The nanobody in this run covered a patch of an OsmC family protein from Bacillales made up of one face of a helix, the strands beside it and a short connecting loop. The patch mixed charged side chains, hydrophobic ones and exposed backbone.

Target sequence: MKFTINDKNITGELGYGKLPVSPNDKAGYRPMELFVSSLAGCSGTVLWNILQKKRLGVKKIEAEVSVSRNPEEANRINTLTILAEVHADQALSKVQAAKVAELTVKNCGMIQSVIGSIDISYEVTFTGDSD

Starting nanobody: QVQLVESGGGLVQAGDSLRVSCAGSGFTFSISSMGWFRQAPGKEREFVASIAPFGLSRYADSVRGRFTISRDNAESMMYLQMNSLKPEDTAVYYCAASKREAFLFRRAELYDYWGQGTQVTVSS

Predicted complex (target, then binder):
């Protein structure tokens, strides 16, 4: 991968295309957003594959990611929380959903790469839980 | 009504092994992430090890390779097997549990329930 840095932004030459990166959200994607997107994408793919094997009739997964940061350590991420809501024909029990969440964390290479320094929370819920 | 009760602490010599246990009640043990912390006199409480509900575990660098965390969800027990003990391991050891689907938390503030601690003393 090649990245070009100038006075406006950073441009990465990635396999899918060019990626504008910038701390200014009017000039590109912020580094924190790209970091979070990597974790959400990796874990979302793992979760999707696990759930497909269970034949639950999964329609989509909606994930929300939040972080806490430490200003005394260059605003590094301390805690990263992923809340995955599964829209499916059938729901798992709370115990089964917790097992799927742990399997997702265990099998996500991007999460495993940072689990030594970032406290990770991963939760899987199903659409019927709100009823 | 949530209770975490540690046991198995004691006085041992450097190089010895010791196993401490934690009995949990009053919460859903089988889906709670749990951990061990320790506090030496005059020092802040520090992370030792954590274990997710289904066995994924993590260790502080200072204990990796010497300590093993485990759990028995059927008996609502968590264990810490401590091998090759050093005087620096002398501390009160605390059992902690989180009611969230939290995985391998190192920060004490992320744990909701705490035991009273068990003393481990390692003489040189």
């Amino acid at each position: 991968m090649k990245f070009t840095i100038n006075d406006k932004n950073i441009t990465g030459e990635l396999g899918y295309g060019k990626l504008p990166v910038s701390p200014n959200d009017k000039a590109g994607y912020r580094p924190m957003e790209l970091f979070v997107s990597s974790l959400a994408g990796c874990s979302g793919t793992v979760l999707w594959n696990i759930l497909q094997k269970k034949r639950l009739g999964v329609k989509k997964i909606e994930a929300e990611v939040s972080v806490s940061r430490n200003p005394e350590e260059a605003n590094r991420i301390n805690t990263l929380t992923i809340l995955a809501e599964v829209h499916a024909d059938q729901a798992l029990s709370k115990v089964q959903a917790a097992k799927v969440a742990e399997l997702t964390v265990k099998n996500c290479g991007m999460i495993q790469s940072v689990i030594g320094s970032i406290d990770i929370s991963y939760e899987v819920t199903f659409t019927g839980d709100s009823d | 009504q949530v209770q975490l009760v540690e046991s198995g602490g004691g006085l041992v010599q450097a190089g010895d092994s010791l196993r401490v246990s934690c009995a949990g009640s009053g919460f859903t043990f089988s889906i709670s992430s749990m951990g061990w912390f320790r506090q030496a006199p005059g020092k802040e409480r520090e992370f030792v090890a954590s274990i997710a509900p289904f066995g994924l575990s993590r260790y502080a660098d200072s204990v990796r390779g010497r300590f093993t965390i485990s759990r028995d969800n059927a008996e609502s027990m968590m264990y810490l097997q401590m091998n090759s003990l050093k005087p620096e391991d002398t501390a009160v050891y605390y059992c902690a549990a989180s009611k969230r689907e939290a995985f391998l938390f190192r920060r004490a503030e992320l744990y909701d329930y705490w035991g009273q601690g068990t003393q481990v003393t390692v003489s040189s």

Residues are numbered sequentially along each chain, with no antibody numbering scheme. All structures and outcomes here were computed, and none was confirmed by experiment.

At the start, the binder's CDR2 lay against the target helix, where the backbones of F54, G55 and L56 hydrogen-bonded to the target's E102. CDR3 reached from that helix to the target strand carrying D119 and S121, while I31 in CDR1 rested on the target's V95.

## Trial 1: E101G

The predicted outcome for E101G, compared with the starting design, was a gain. This CDR3 glutamate had only grazed the target's K94, A98, S121, Y122 and E123, and glycine kept just a light touch on S121 and Y122. Removing a charge that had no firm partner, or giving the loop more freedom, may have helped. E101G was carried forward.

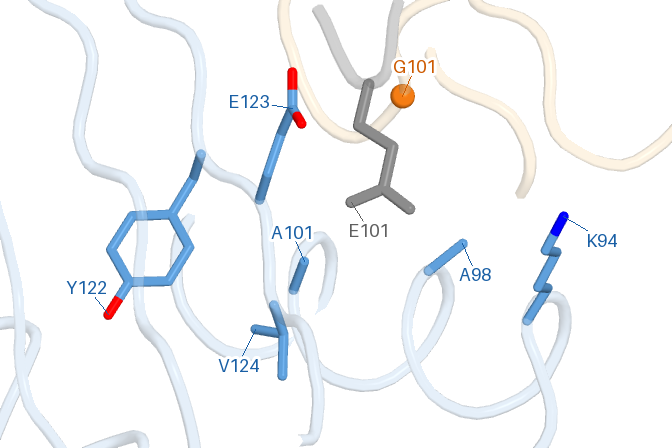
E101G is shown near target K94, A98, Y122 and E123, with the old side chain gray, the new residue orange and the target's residues blue. Dashes in these pictures mark polar contacts in a single prediction; the text goes by what most predictions agree on, which may be fewer bonds.

## Trial 2: F54Y and R107S

Checked in silico, F54Y with R107S looked like a large downgrade. In CDR2, F54 had packed against the target's A98, K99 and E102. In CDR3, R107 had hydrogen-bonded to the target's T79 and leaned on D119. The variant could not be placed reliably on the target. Serine lacks arginine's reach and charge, and tyrosine adds a polar hydroxyl, but either edit could have been responsible. Both were dropped.

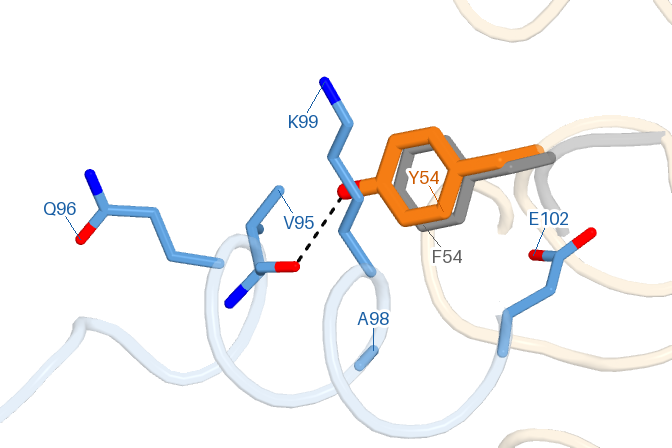
F54Y is shown with target V95, A98, K99 and E102.

## Trial 3: G55M and L56Y

Carrying G55M and L56Y, the binder was predicted to bind worse than the running best. Both CDR2 positions had made backbone hydrogen bonds to the target's E102, and L56 had also nestled against E102, V105 and K106. The new binding geometry was uncertain. Tyrosine may have fitted the leucine's site poorly, though its effect could not be separated from methionine's. Neither edit was kept.

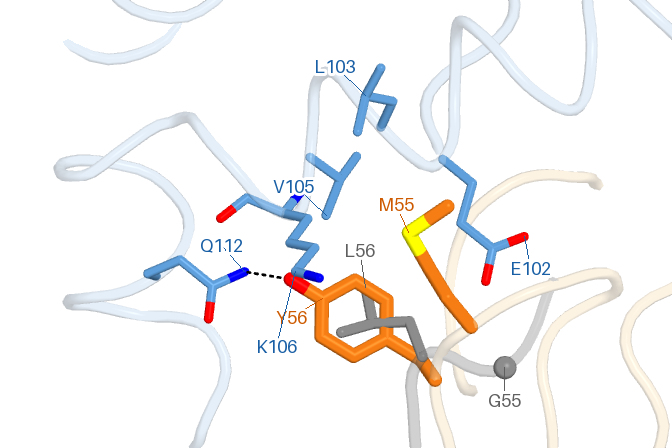
G55M and L56Y are shown with target E102, L103, V105 and K106.

## Trial 4: A52E

When A52E was modeled, the complex was destabilized relative to the running best. The small CDR2 alanine had sat directly against the target's E102, and no dependable arrangement emerged with glutamate. A longer, negative side chain beside a target carboxylate would plausibly cause both crowding and repulsion. Alanine stayed.

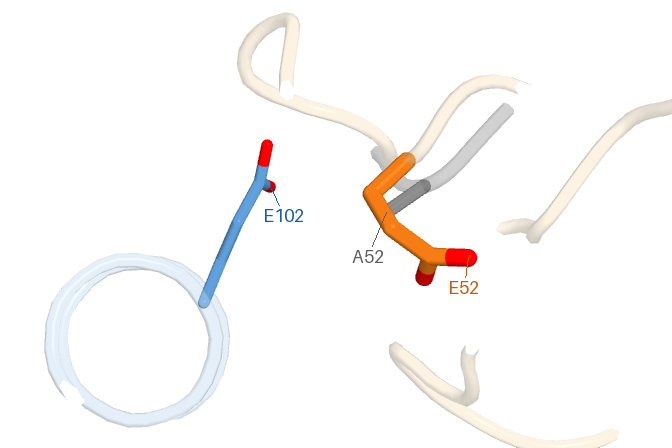
A52E is shown with target E102.

## Trial 5: P53L

P53L pushed predicted binding sharply downward from the running best. The proline had only brushed the target's E102, so direct contacts did not explain the loss, and the variant's placement was unresolved. Proline restricts the backbone and may have shaped the CDR2 turn that presented the next three residues to E102. It was retained.

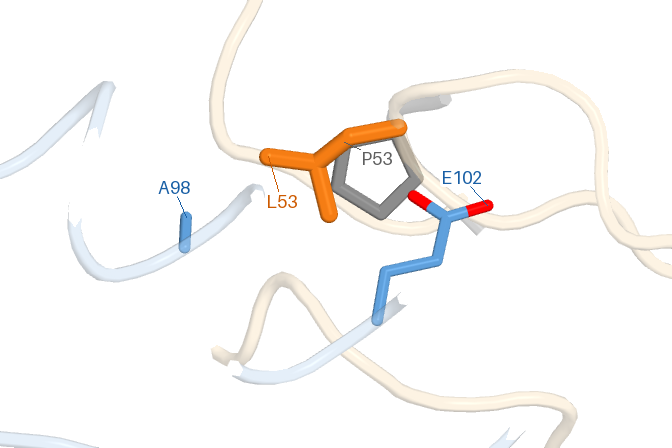
P53L is shown with target A98 and E102.

## Trial 6: L56V

The computed result for L56V, set against the running best, was a loss, and the complex became uncertain. Valine is hydrophobic like leucine, but shorter and branched nearer the backbone. It probably could not reproduce leucine's fit against the target's V105 and K106, which suggested that shape mattered here. The edit was discarded.

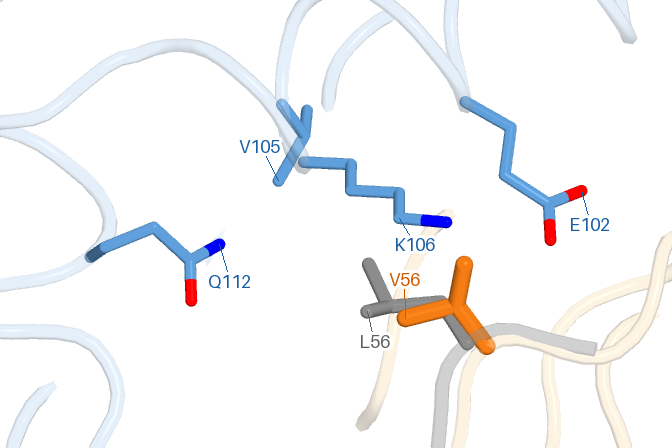
L56V is shown with target E102, V105, K106 and Q112.

## Trial 7: G55H and R107W

In silico, G55H with R107W came out as a major downgrade from the running best. The binder's G55 had offered its backbone to the target's E102, while R107 had engaged T79 and D119. No trustworthy new contacts could be read. A rigid, neutral tryptophan might suit that polar patch less than arginine, but the histidine could also have contributed. Both edits were left behind.

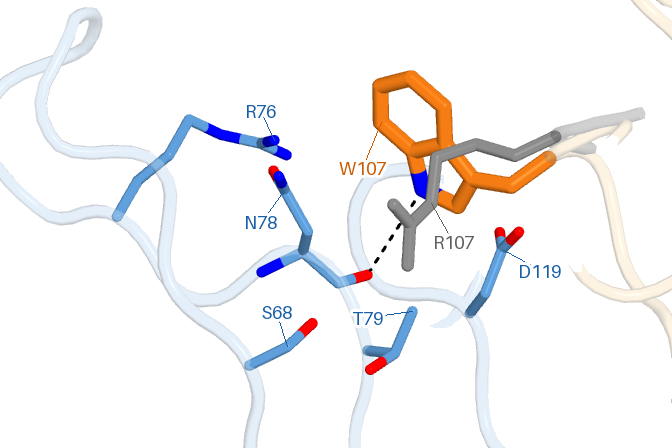
R107W is shown with target R76, N78, T79 and D119.

## Trial 8: F54W and G55W

With F54W and G55W, the binder was expected to bind better than the running best. W54 kept phenylalanine's contacts with the target's A98, K99 and E102 and extended to V95. W55 spread over the target's K99, E102, L103 and K106, where glycine had offered no side chain. Both backbone hydrogen bonds to E102 survived, although the binder's R58 lost a salt bridge to the target's D119.

Broad rings can cover hydrophobic residues and the carbon stems of lysines alike, so wider coverage of the helix was a likely cause. Neither tryptophan was tested alone, and they were carried forward together.

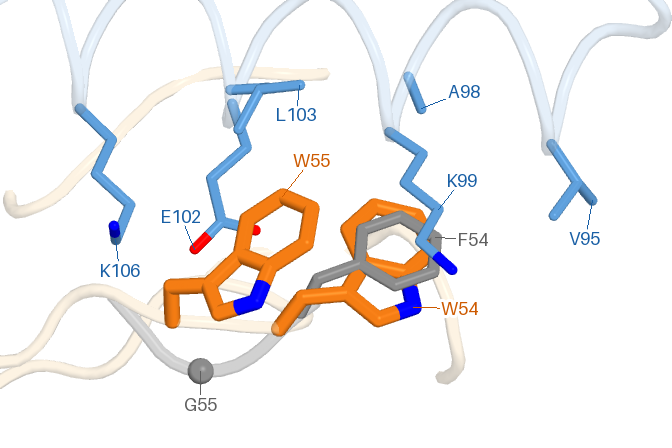
F54W and G55W are shown with target V95, A98, K99, E102, L103 and K106.

## Trial 9: A52N and R106H

Modeling A52N with R106H greatly destabilized the complex compared with the running best, leaving no credible binding arrangement. A52 had lain against the target's E102. In CDR3, R106 had hydrogen-bonded to the backbone of the target's G116 and, through its own backbone, to D119. Asparagine may have crowded E102, or histidine may have fallen short of G116. Neither was adopted.

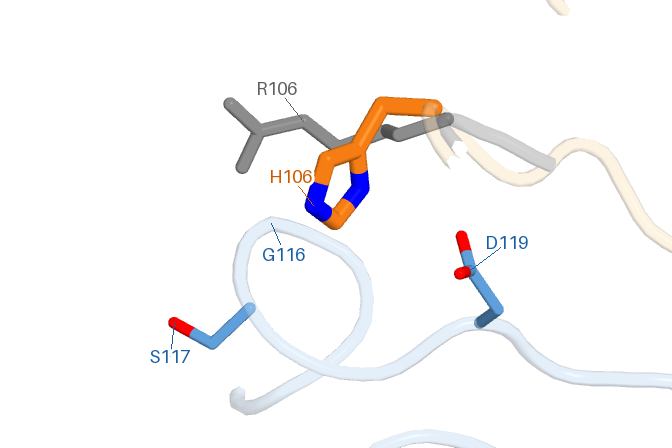
R106H is shown on the earlier design's pose, with target G116, S117 and D119.

## Trial 10: L56H and F105K

Together, L56H and F105K drove predicted binding far below the running best. H56 kept the backbone bond to the target's E102 and added hydrogen bonds to E102 and Q112, but lost contact with V105. In CDR3, F105 had packed along the target's D119, I120 and S121, whereas lysine only skimmed D119 and S121.

Elsewhere, the binder's F103 gained contact with the target's I120, and R106 gained a hydrogen bond to the S117 backbone and a salt bridge to D119. The binder's A52 came off E102, and R107 lost its bond to T79. The new polar interactions apparently could not pay for the lost hydrophobic packing, and the pair was dropped.

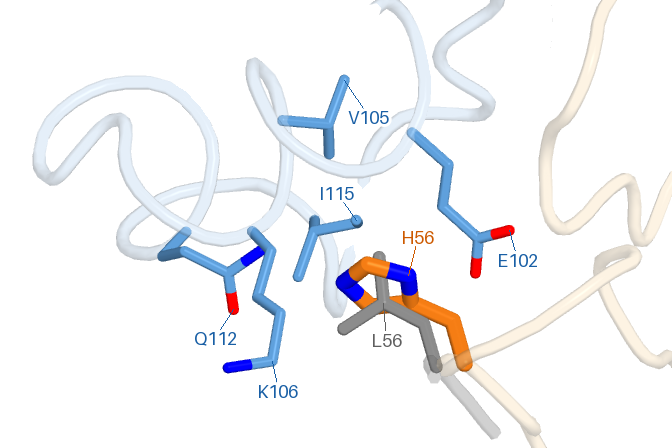
L56H is shown with target E102, V105, K106, Q112 and I115.

## Trial 11: L56G and R106Y

Against the running best, the predicted outcome for L56G with R106Y was a heavy loss. Glycine removed the side chain that had rested on the target's V105 and K106, and tyrosine replaced the arginine that had reached the G116 backbone. Either could have loosened the interface, whose new geometry was unclear. Neither edit was retained.

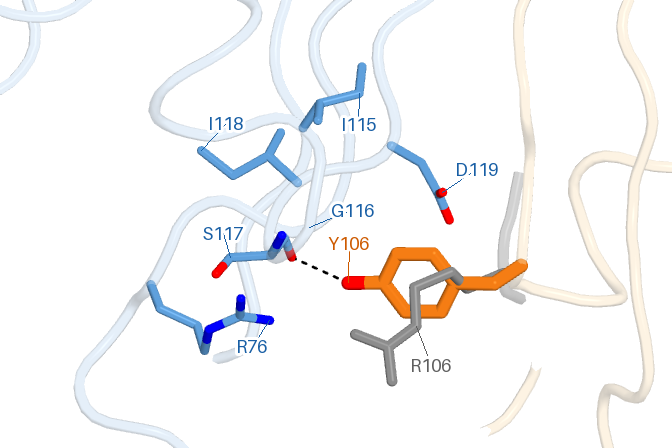
R106Y is shown with target R76, I115, G116, S117 and D119.

## Trial 12: L104I

Checked computationally against the running best, L104I looked like a wash. This CDR3 leucine had lightly touched the target's I115 and D119, and isoleucine settled more firmly on I115. Meanwhile, the binder's R107 traded its hydrogen bond to T79 for a backbone bond to D119. The similar side chains seemed interchangeable here, and the running best stood.

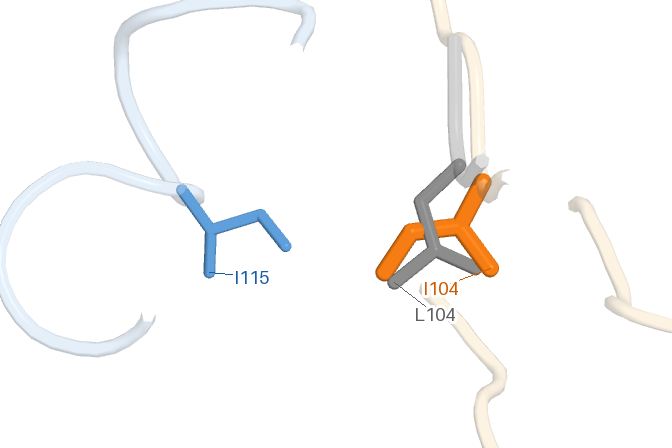
L104I is shown with target I115.

## Trial 13: L110N

Carrying L110N, the binder was predicted to bind more tightly than the running best. The CDR3 leucine had pressed against the target's charged D119, whereas asparagine hydrogen-bonded to both D119 and T79. Its amide probably suited these polar partners better.

The binder's R107 again exchanged its T79 bond for a backbone bond to D119, and it came close to the target's like-charged R76. The binder's R58 also gained a hydrogen bond to the target's Q112. L110N was carried forward.

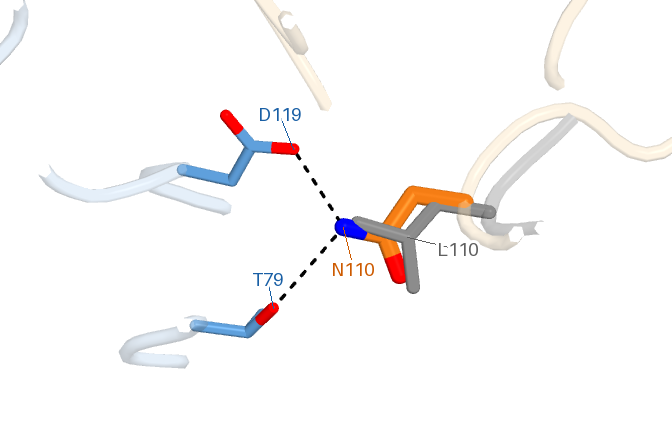
L110N is shown with target T79 and D119.

## Trial 14: F103N and L104I

When F103N and L104I were modeled, the complex was stabilized relative to the running best. The CDR3 phenylalanine had packed on the target's A101, E102, V105 and Y122, while asparagine lay against S121. Position 104 stayed on the target's I115. The binder's A102 gained a backbone-to-backbone hydrogen bond with the target's Y122, and F105 gained contact with I120, though R58 lost its bond to Q112.

Removing the ring may have let CDR3 settle along the target strand. The earlier neutral result for L104I pointed toward F103N, but that edit was never tested alone. Both were kept.

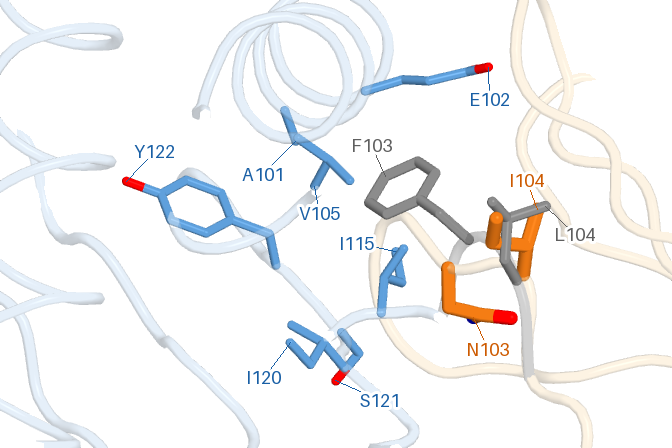
F103N and L104I are shown with target A101, E102, V105, I115, S121 and Y122.

## Trial 15: A52H and L56N

A52H with L56N sent predicted binding steeply downward from the running best, and the binder's position became uncertain. Histidine put bulk where alanine had met the target's E102, and asparagine put a polar group where leucine had met V105 and K106. Both echoed earlier losses at these positions, and neither was kept.

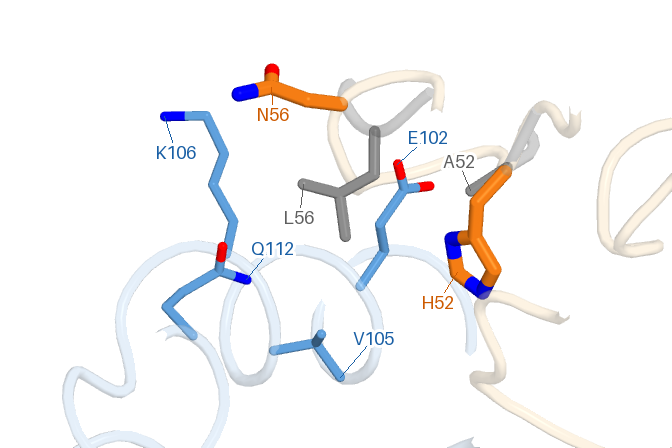
A52H and L56N are shown on the earlier design's pose, with target E102, V105, K106 and Q112.

## The overall best design

The design from trial 14 finished best, carrying F54W, G55W, E101G, F103N, L104I and L110N. Its predicted binding was far better than the start's, and its interface was modeled with confidence.

Final nanobody: QVQLVESGGGLVQAGDSLRVSCAGSGFTFSISSMGWFRQAPGKEREFVASIAPWWLSRYADSVRGRFTISRDNAESMMYLQMNSLKPEDTAVYYCAASKRGANIFRRAENYDYWGQGTQVTVSS

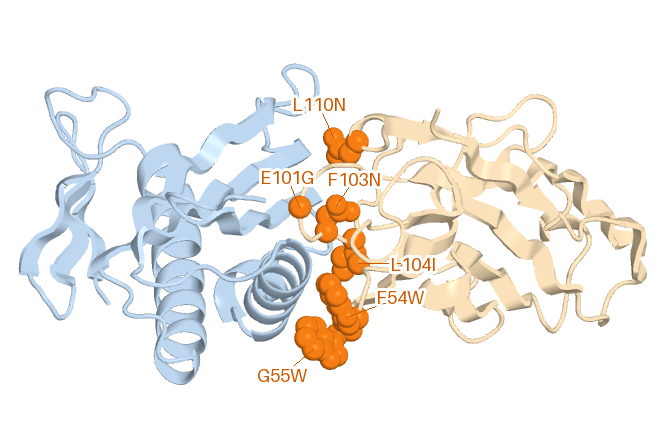
The final complex is shown with the target pale blue, the binder pale orange and the side chains that differ from the start as orange spheres.

On the target helix, the predictions favored a CDR2 that offered E102 backbone hydrogen bonds from positions 54 to 56. The preferred side chains were a small alanine at 52, proline at 53, paired tryptophans at 54 and 55, and leucine at 56.

Along the target strand, they favored a CDR3 that lay close enough for backbone bonds to Y122 and D119. That loop had glycine at 101, asparagine at 103, an aliphatic residue at 104 against the target's I115, phenylalanine at 105, and asparagine at 110 to meet the target's T79 and D119.

The predictions argued against bulk or negative charge at binder position 52, and against replacing P53 or L56. Variants that replaced F105, R106 or R107 also fared badly, although each included another edit. Extra hydrogen bonds did not guarantee a predicted gain when hydrophobic packing was lost with them.